# Fitting a nanobody to an exposed loop on a GNAT acetyltransferase

An exposed tryptophan offers a binder a broad, oily surface to bury, but covering it also strips water from the polar groups nearby. That is the problem on this GNAT-family acetyltransferase from Cohnella, where a hydrophobic loop lies among helices bearing charged and aromatic side chains. The structures and rankings here are all computed, with no affinity measurements behind them.

Target sequence: MEHVTTDSWDEALWTEADVIYREAFPEHGRKSEAIVRRMFERGLCTLHVWRMQNEAAAMALTAFDDRSEVLIVDYIAVRRSRQGRGIGRSCVLQLRDWAVGAKPECRGIVIEVEAEETDENAKRIRFWQSAGFRLTEYVHVYIWVPETYRAMSLGFDAAIPLADDGRELFKAITRYHERAYRKTKDGGKV

Starting nanobody: QVQLQESGGGLVQAGGSLRLTCALSERISSSGVLGWFRQPPGKEREFVASLALDNDYKHYTDSVKGRFTISRDNAENTLYLQMNSLKTEDTAVYYCAASDIAAYSAGDGYVYWGQGTQVTVSS

The predicted pose of the binder on its target:
Amino acid sequence: MEHVTTDSWDEALWTEADVIYREAFPEHGRKSEAIVRRMFERGLCTLHVWRMQNEAAAMALTAFDDRSEVLIVDYIAVRRSRQGRGIGRSCVLQLRDWAVGAKPECRGIVIEVEAEETDENAKRIRFWQSAGFRLTEYVHVYIWVPETYRAMSLGFDAAIPLADDGRELFKAITRYHERAYRKTKDGGKV
Amino acid sequence: QVQLQESGGGLVQAGGSLRLTCALSERISSSGVLGWFRQPPGKEREFVASLALDNDYKHYTDSVKGRFTISRDNAENTLYLQMNSLKTEDTAVYYCAASDIAAYSAGDGYVYWGQGTQVTVSS
Repeated sequence: MEHVTTDSWDEALWTEADVIYREAFPEHGRKSEAIVRRMFERGLCTLHVWRMQNEAAAMALTAFDDRSEVLIVDYIAVRRSRQGRGIGRSCVLQLRDWAVGAKPECRGIVIEVEAEETDENAKRIRFWQSAGFRLTEYVHVYIWVPETYRAMSLGFDAAIPLADDGRELFKAITRYHERAYRKTKDGGKV
Repeated sequence: QVQLQESGGGLVQAGGSLRLTCALSERISSSGVLGWFRQPPGKEREFVASLALDNDYKHYTDSVKGRFTISRDNAENTLYLQMNSLKTEDTAVYYCAASDIAAYSAGDGYVYWGQGTQVTVSS
């Protein structure tokens, strides 16, 4: 698979990703295009597209948190017509390799998963565990939605471990969300 | 500072309807969120409904789904809660809330709160 990335708004690349983005994430569970475009204008994120036979097969939207030195994967999805072929795991492994190479200071990857105990959520957790991610215990509550979340993480170096405490991992996740939704550009103050 | 003022509360018999209104003193971010919370007698304030401004998506707590509807004026200065098929357990002080930061936790959020309006549902 060809792995293409951009740190700037690229209309054509976004158009490829958006098909998969809208297919995979319901409107209540995704950031609008206006928000995503603003994130690129502020230098907050990287768009990833994986292509097979010149067609977009998968997408991801990631953000690096420089305070904790972790990569947050906000969205990752495989085109529905290509699911069930191991593409998702290959994309996670390529994303890990990309993060190690492109971000020398990056200590690992952090994601959030829905905490409700359902068969589908358990399946998602097992998928990430098969890629080496660890599930943390802390359950995070967002005030404006009924869904709750837990963090999962993959550390790159056992000598410099990521926090085992999901509350600490959510500090990075919530910084990302705050910066993404903020009206005005953050001047980089922490 | 955004100021929020609720109105439309009162006494209503079970099965009845009320419409709550929240006037905001100024617009909030188009990436923000508006919502309704309630505090039943002797209990903690709890989530009722929210409305995300970037995509107009609505969330409801399970106990009000199908009975309550959150909505707003397109000018983003007025928030509504239409409450139908009211039950005695809906008795509470109802608060409107707003934030410029939709995806933030309550503990870290810059949430503007109204003063509250009493809703009493009699059997």

Numbering runs sequentially along each chain, with no antibody scheme. At the start, the binder's V33, F37, F47, S50, A97, S99 and V111 surround the target's W144. CDR2 reaches the target's E27, H28 and S32, while CDR3 meets its H177, E178 and Y181. Every swap is in the binder, and each design is compared with the parent sequence, the best one so far.

## The loops around W144

The first design, S105D, ranks lower. In CDR3, S105 only grazes the target's H140 and Y142, and with aspartate no reliable binding pose emerges. Desolvating a new charge may be costly, but such faint contacts leave the cause unclear.

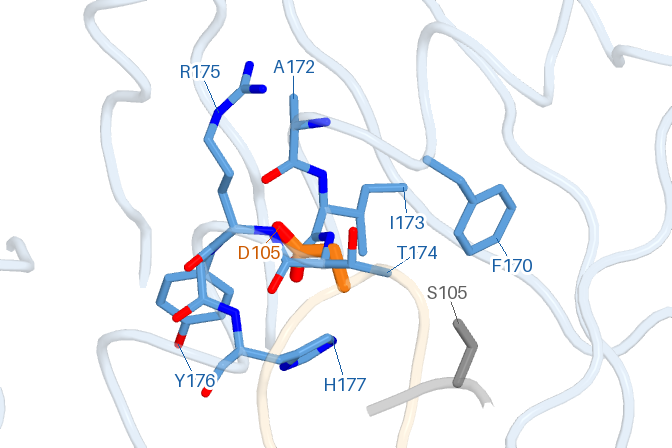
S105D is overlaid on the earlier pose near the target's T174 and H177, with old side chains gray, new ones orange and target residues blue. Throughout, dashed lines are the polar contacts of just the one model drawn; only those that persist from model to model count as bonds in the text.

Pairing Y57Q with H59L in CDR2 is expected to hurt. Y57 hydrogen-bonds to the target's H28 and rests against it, while H59 touches H28, V145 and P146. The model cannot place this design with confidence. Both swaps remove a flat ring, so either could be responsible.

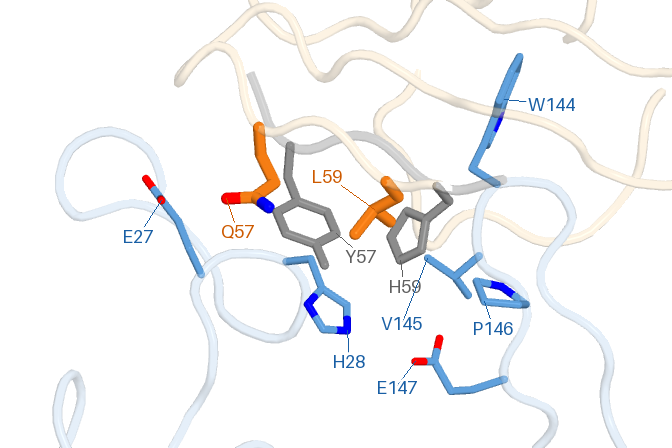
Y57Q and H59L are shown with the target's H28, V145 and P146.

G35A with D108N also ranks lower, and its docking is uncertain. G35 in CDR1 just brushes the target's W144, and D108 in CDR3 has no lasting contact. An added methyl might crowd the tryptophan, though the contacts do not establish this.

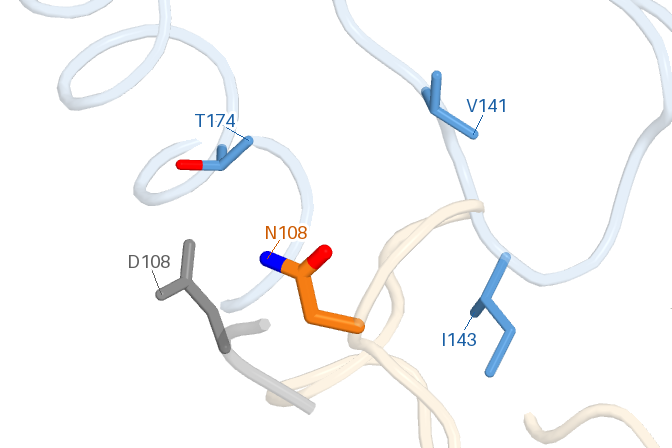
D108N is overlaid on the earlier pose near the target's V141, I143 and T174.

## CDR2 and the stretch from H28 to I35

D54E is expected to help, and this design becomes the parent sequence. Both acids hydrogen-bond to the target's S32 and lie against I35. The longer glutamate may reach them more comfortably, but the unchanged contacts give no clear explanation.

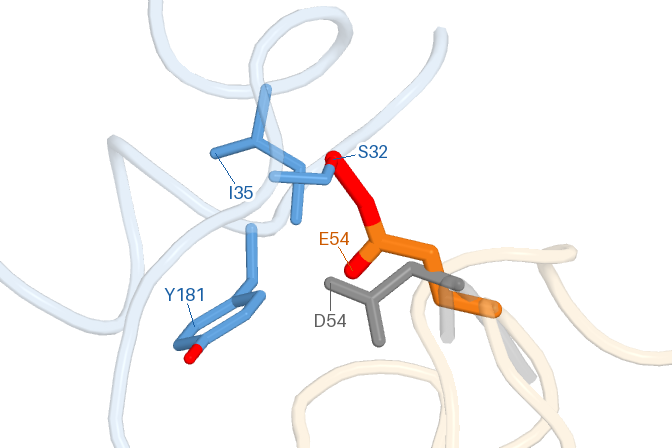
D54E is shown beside the target's S32 and I35.

A design with Y57T and S99L ranks far lower. In the parent, Y57 leans on the target's H28, and S99 in CDR3 lines the space around W144. No trustworthy pose remains. Threonine offers less surface than tyrosine, and leucine may take up room that the tryptophan needs.

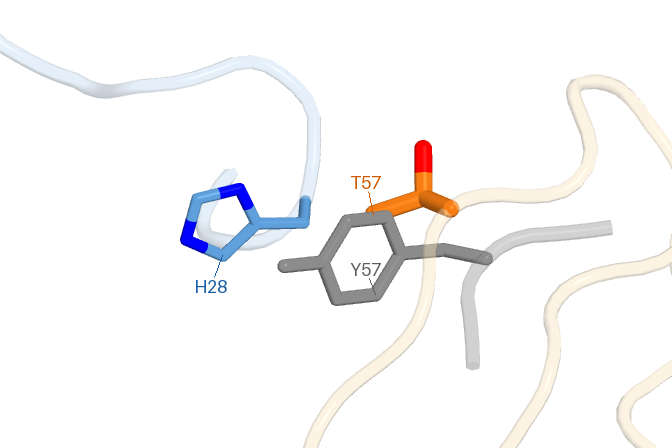
Y57T is shown with the target's H28.

Y57H together with A106F is expected to hurt badly. Histidine keeps a ring at the position facing the target's H28, though a smaller one, while phenylalanine adds bulk at a CDR3 position with no stable contact. The binder's placement becomes uncertain, and the two effects cannot be separated.

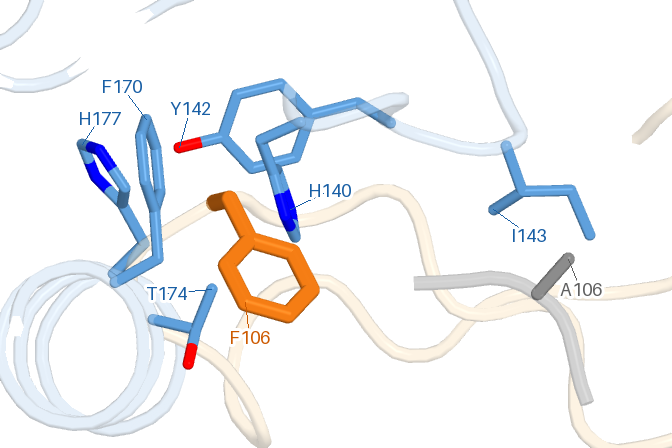
A106F is overlaid on the earlier pose near the target's H140, Y142 and I143.

Combining Y57N and Y104W gives a much lower rank, again without a dependable pose. Y104 in CDR3 lies against the target's E178 and hydrogen-bonds to it, an arrangement that tryptophan may not reproduce. Every replacement of Y57 has fared poorly, which suggests that its ring matters, but each came with a second swap.

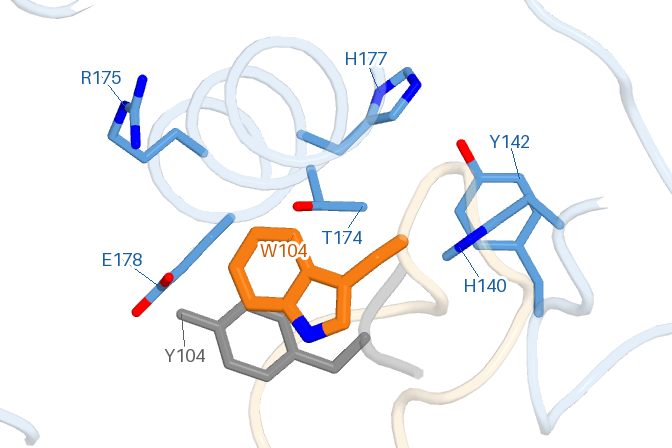
Y104W is overlaid on the earlier pose near the target's H177 and E178.

## CDR3 between the loop and the helix

The design with E54D and Y104L ranks higher and is the new parent sequence. The restored D54 has little contact with the target's S32. L104 gives up tyrosine's hydrogen bond to E178, but settles against the target's I143 and bonds to it backbone to backbone. The binder's I101 gains a backbone hydrogen bond with W144, and S105 bonds to T174, although V111 leaves W144.

This design differs from the start only by Y104L, so leucine earns the credit for the gain over that sequence. It plausibly lets CDR3 lie closer to the target loop, where the main chains can pair.

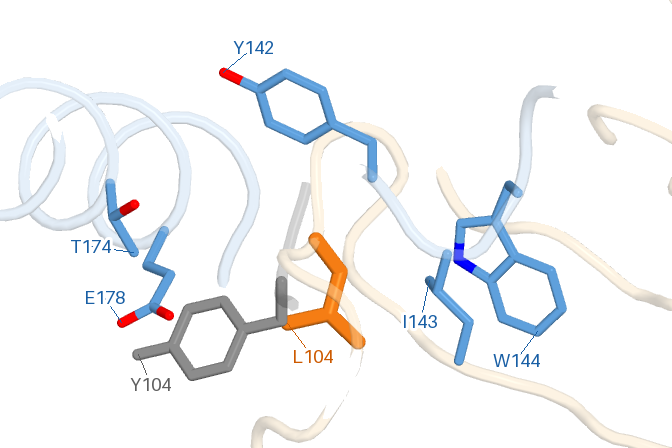
Y104L is shown with the target's I143, W144 and E178.

S99L with A102M is expected to hurt severely. In the parent, S99 touches the target's W144 and A102 touches Y181. With both enlarged, the model finds no convincing complex, perhaps because one or both no longer fit.

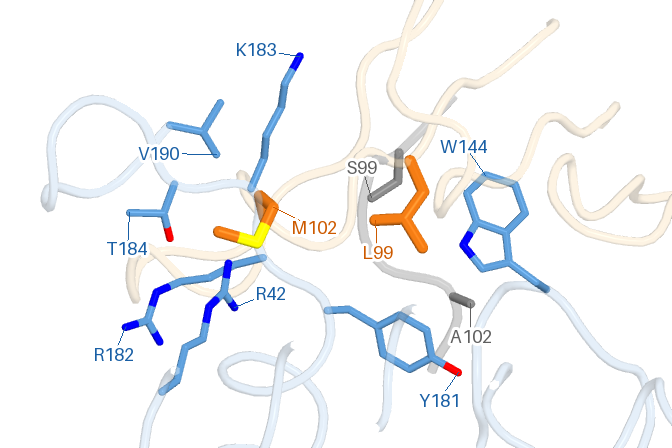
S99L and A102M are overlaid on the earlier pose near the target's W144 and Y181.

A52F plus A103K is expected to help, and both swaps pass into the parent sequence. In CDR2, A52 has no persistent contact, whereas F52 reaches the target's W144 and V145. K103 keeps alanine's contacts with H177 and Y181 and adds Y142, as suits a long aliphatic chain among rings. The binder's L104 now also touches E178, while S105 loses its bond to T174. Either swap could supply the gain by filling empty space.

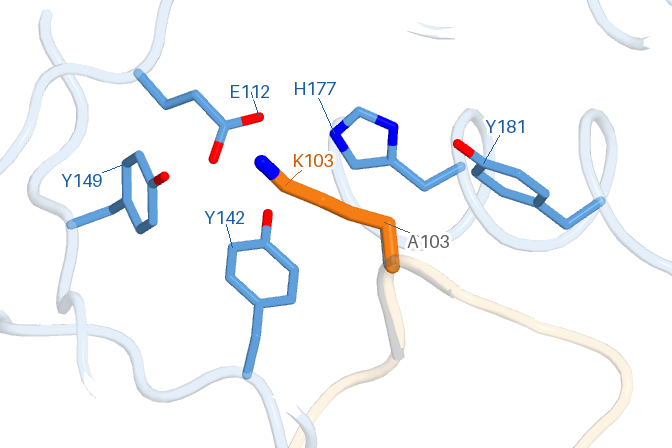
A103K is shown among the target's Y142, H177 and Y181.

## W144 and the neighbouring backbone

L34F with S50I ranks far lower. Position 34 in CDR1 hardly meets the target's W144 with either side chain. In CDR2, I50 still touches W144 but cannot make serine's hydrogen bond to its backbone. The binder's F47 also loses W144, and H59 loses V145. A new salt bridge from K103 to the target's E112 does not compensate. A likely explanation is that isoleucine covers a polar backbone group without satisfying it, though F34 may contribute.

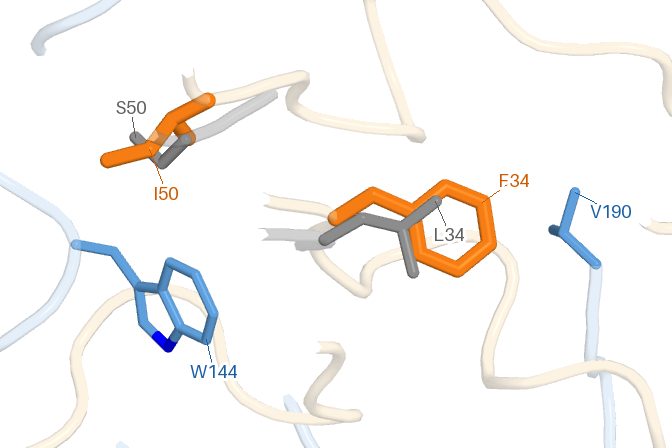
L34F and S50I are shown around the target's W144.

Next, S99L with A106V is expected to hurt greatly, and no pose is well supported. In this parent, S99 still borders the target's W144, while A106 touches V141 and pairs with its backbone. Branched valine could disturb that pairing. S99L has now ranked far lower with three different partners, making crowding of W144 a reasonable suspicion, although the swap is never tested alone.

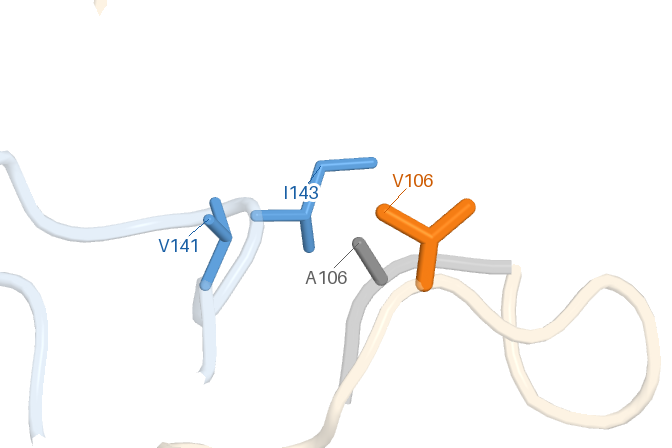
A106V is shown beside the target's V141 and I143.

K103R and L104Y together rank much lower. Of lysine's contacts with the target's Y142, H177 and Y181, arginine keeps only Y181. Y104 touches E178 but loses I143, including the backbone bond, and I101 loses its backbone bond with W144. This fits the idea that leucine supports main-chain pairing, though arginine may share the blame.

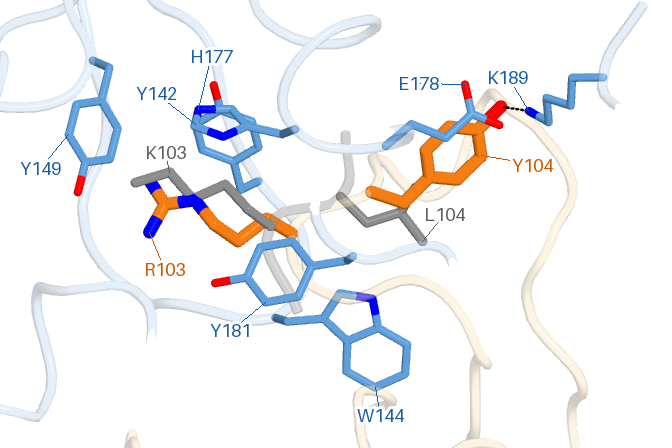
K103R and L104Y are shown with the target's Y142, H177, E178 and Y181.

## The helical contacts at I35 and Y181

S31Q with A102V ranks higher, so the parent sequence takes both. In CDR1, S31 touches the target's I35, while the longer Q31 also reaches A34 and hydrogen-bonds to S32. V102 stays against Y181 with more hydrophobic surface than alanine. The binder's V111 regains W144 as F52 loses it. Glutamine makes the more visible change, but neither swap is isolated.

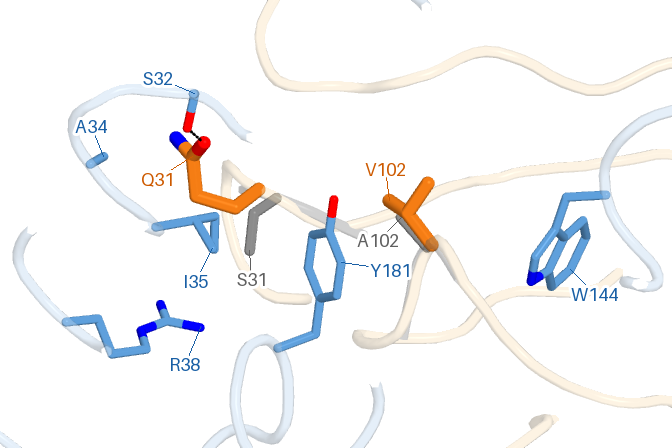
S31Q and A102V are shown with the target's S32, A34, I35 and Y181.

D100N with V102L is expected to hurt. In CDR3, D100 lies against the target's K183, whereas neutral N100 loses that contact and only skims Y181. L102 still meets Y181, but Q31 slips off A34 and F52 off V145. Losing an acid beside a lysine, or shifting the loop with a longer side chain, could account for this.

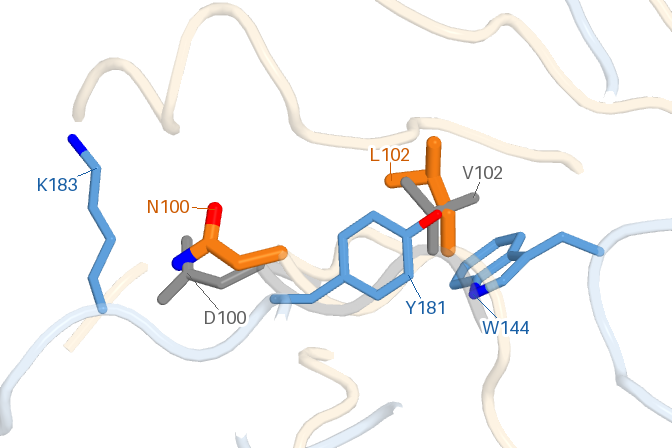
D100N and V102L are shown near the target's Y181 and K183.

## What this site asks of a binder

The best design carries S31Q, A52F, A102V, A103K and Y104L. It ranks far higher than the start, and its interface is predicted with confidence.

Final nanobody: QVQLQESGGGLVQAGGSLRLTCALSERISSQGVLGWFRQPPGKEREFVASLFLDNDYKHYTDSVKGRFTISRDNAENTLYLQMNSLKTEDTAVYYCAASDIVKLSAGDGYVYWGQGTQVTVSS

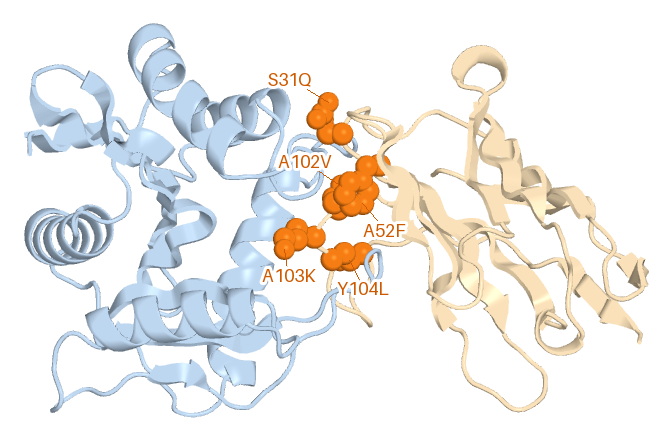
The whole final complex shows the target in pale blue and the binder in pale orange, with side chains that differ from the start as orange spheres.

The predictions favor enclosing the target's W144 with the binder's V33, F37, F47, A97 and V111, alongside small serines at 50 and 99, with S50 bonding to the target backbone. The best-supported swap is leucine at 104, which meets the target's I143 and accompanies backbone bonding along that loop.

Around this core, the evidence comes from paired swaps. It favors a compact hydrophobic residue at binder position 102 against the target's Y181, lysine at 103 among Y142, H177 and Y181, and an acid at 100 beside K183. It also favors glutamine at 31 reaching S32, and rings at 52, 57 and 59 facing V145, H28 and P146.

The predictions disfavor aspartate at binder position 105 and large aromatics at 104. More tentatively, they argue against replacing Y57 and against adding bulk at 35, 50, 99 or 106, where extra hydrophobic surface may crowd the tryptophan or disrupt backbone hydrogen bonds.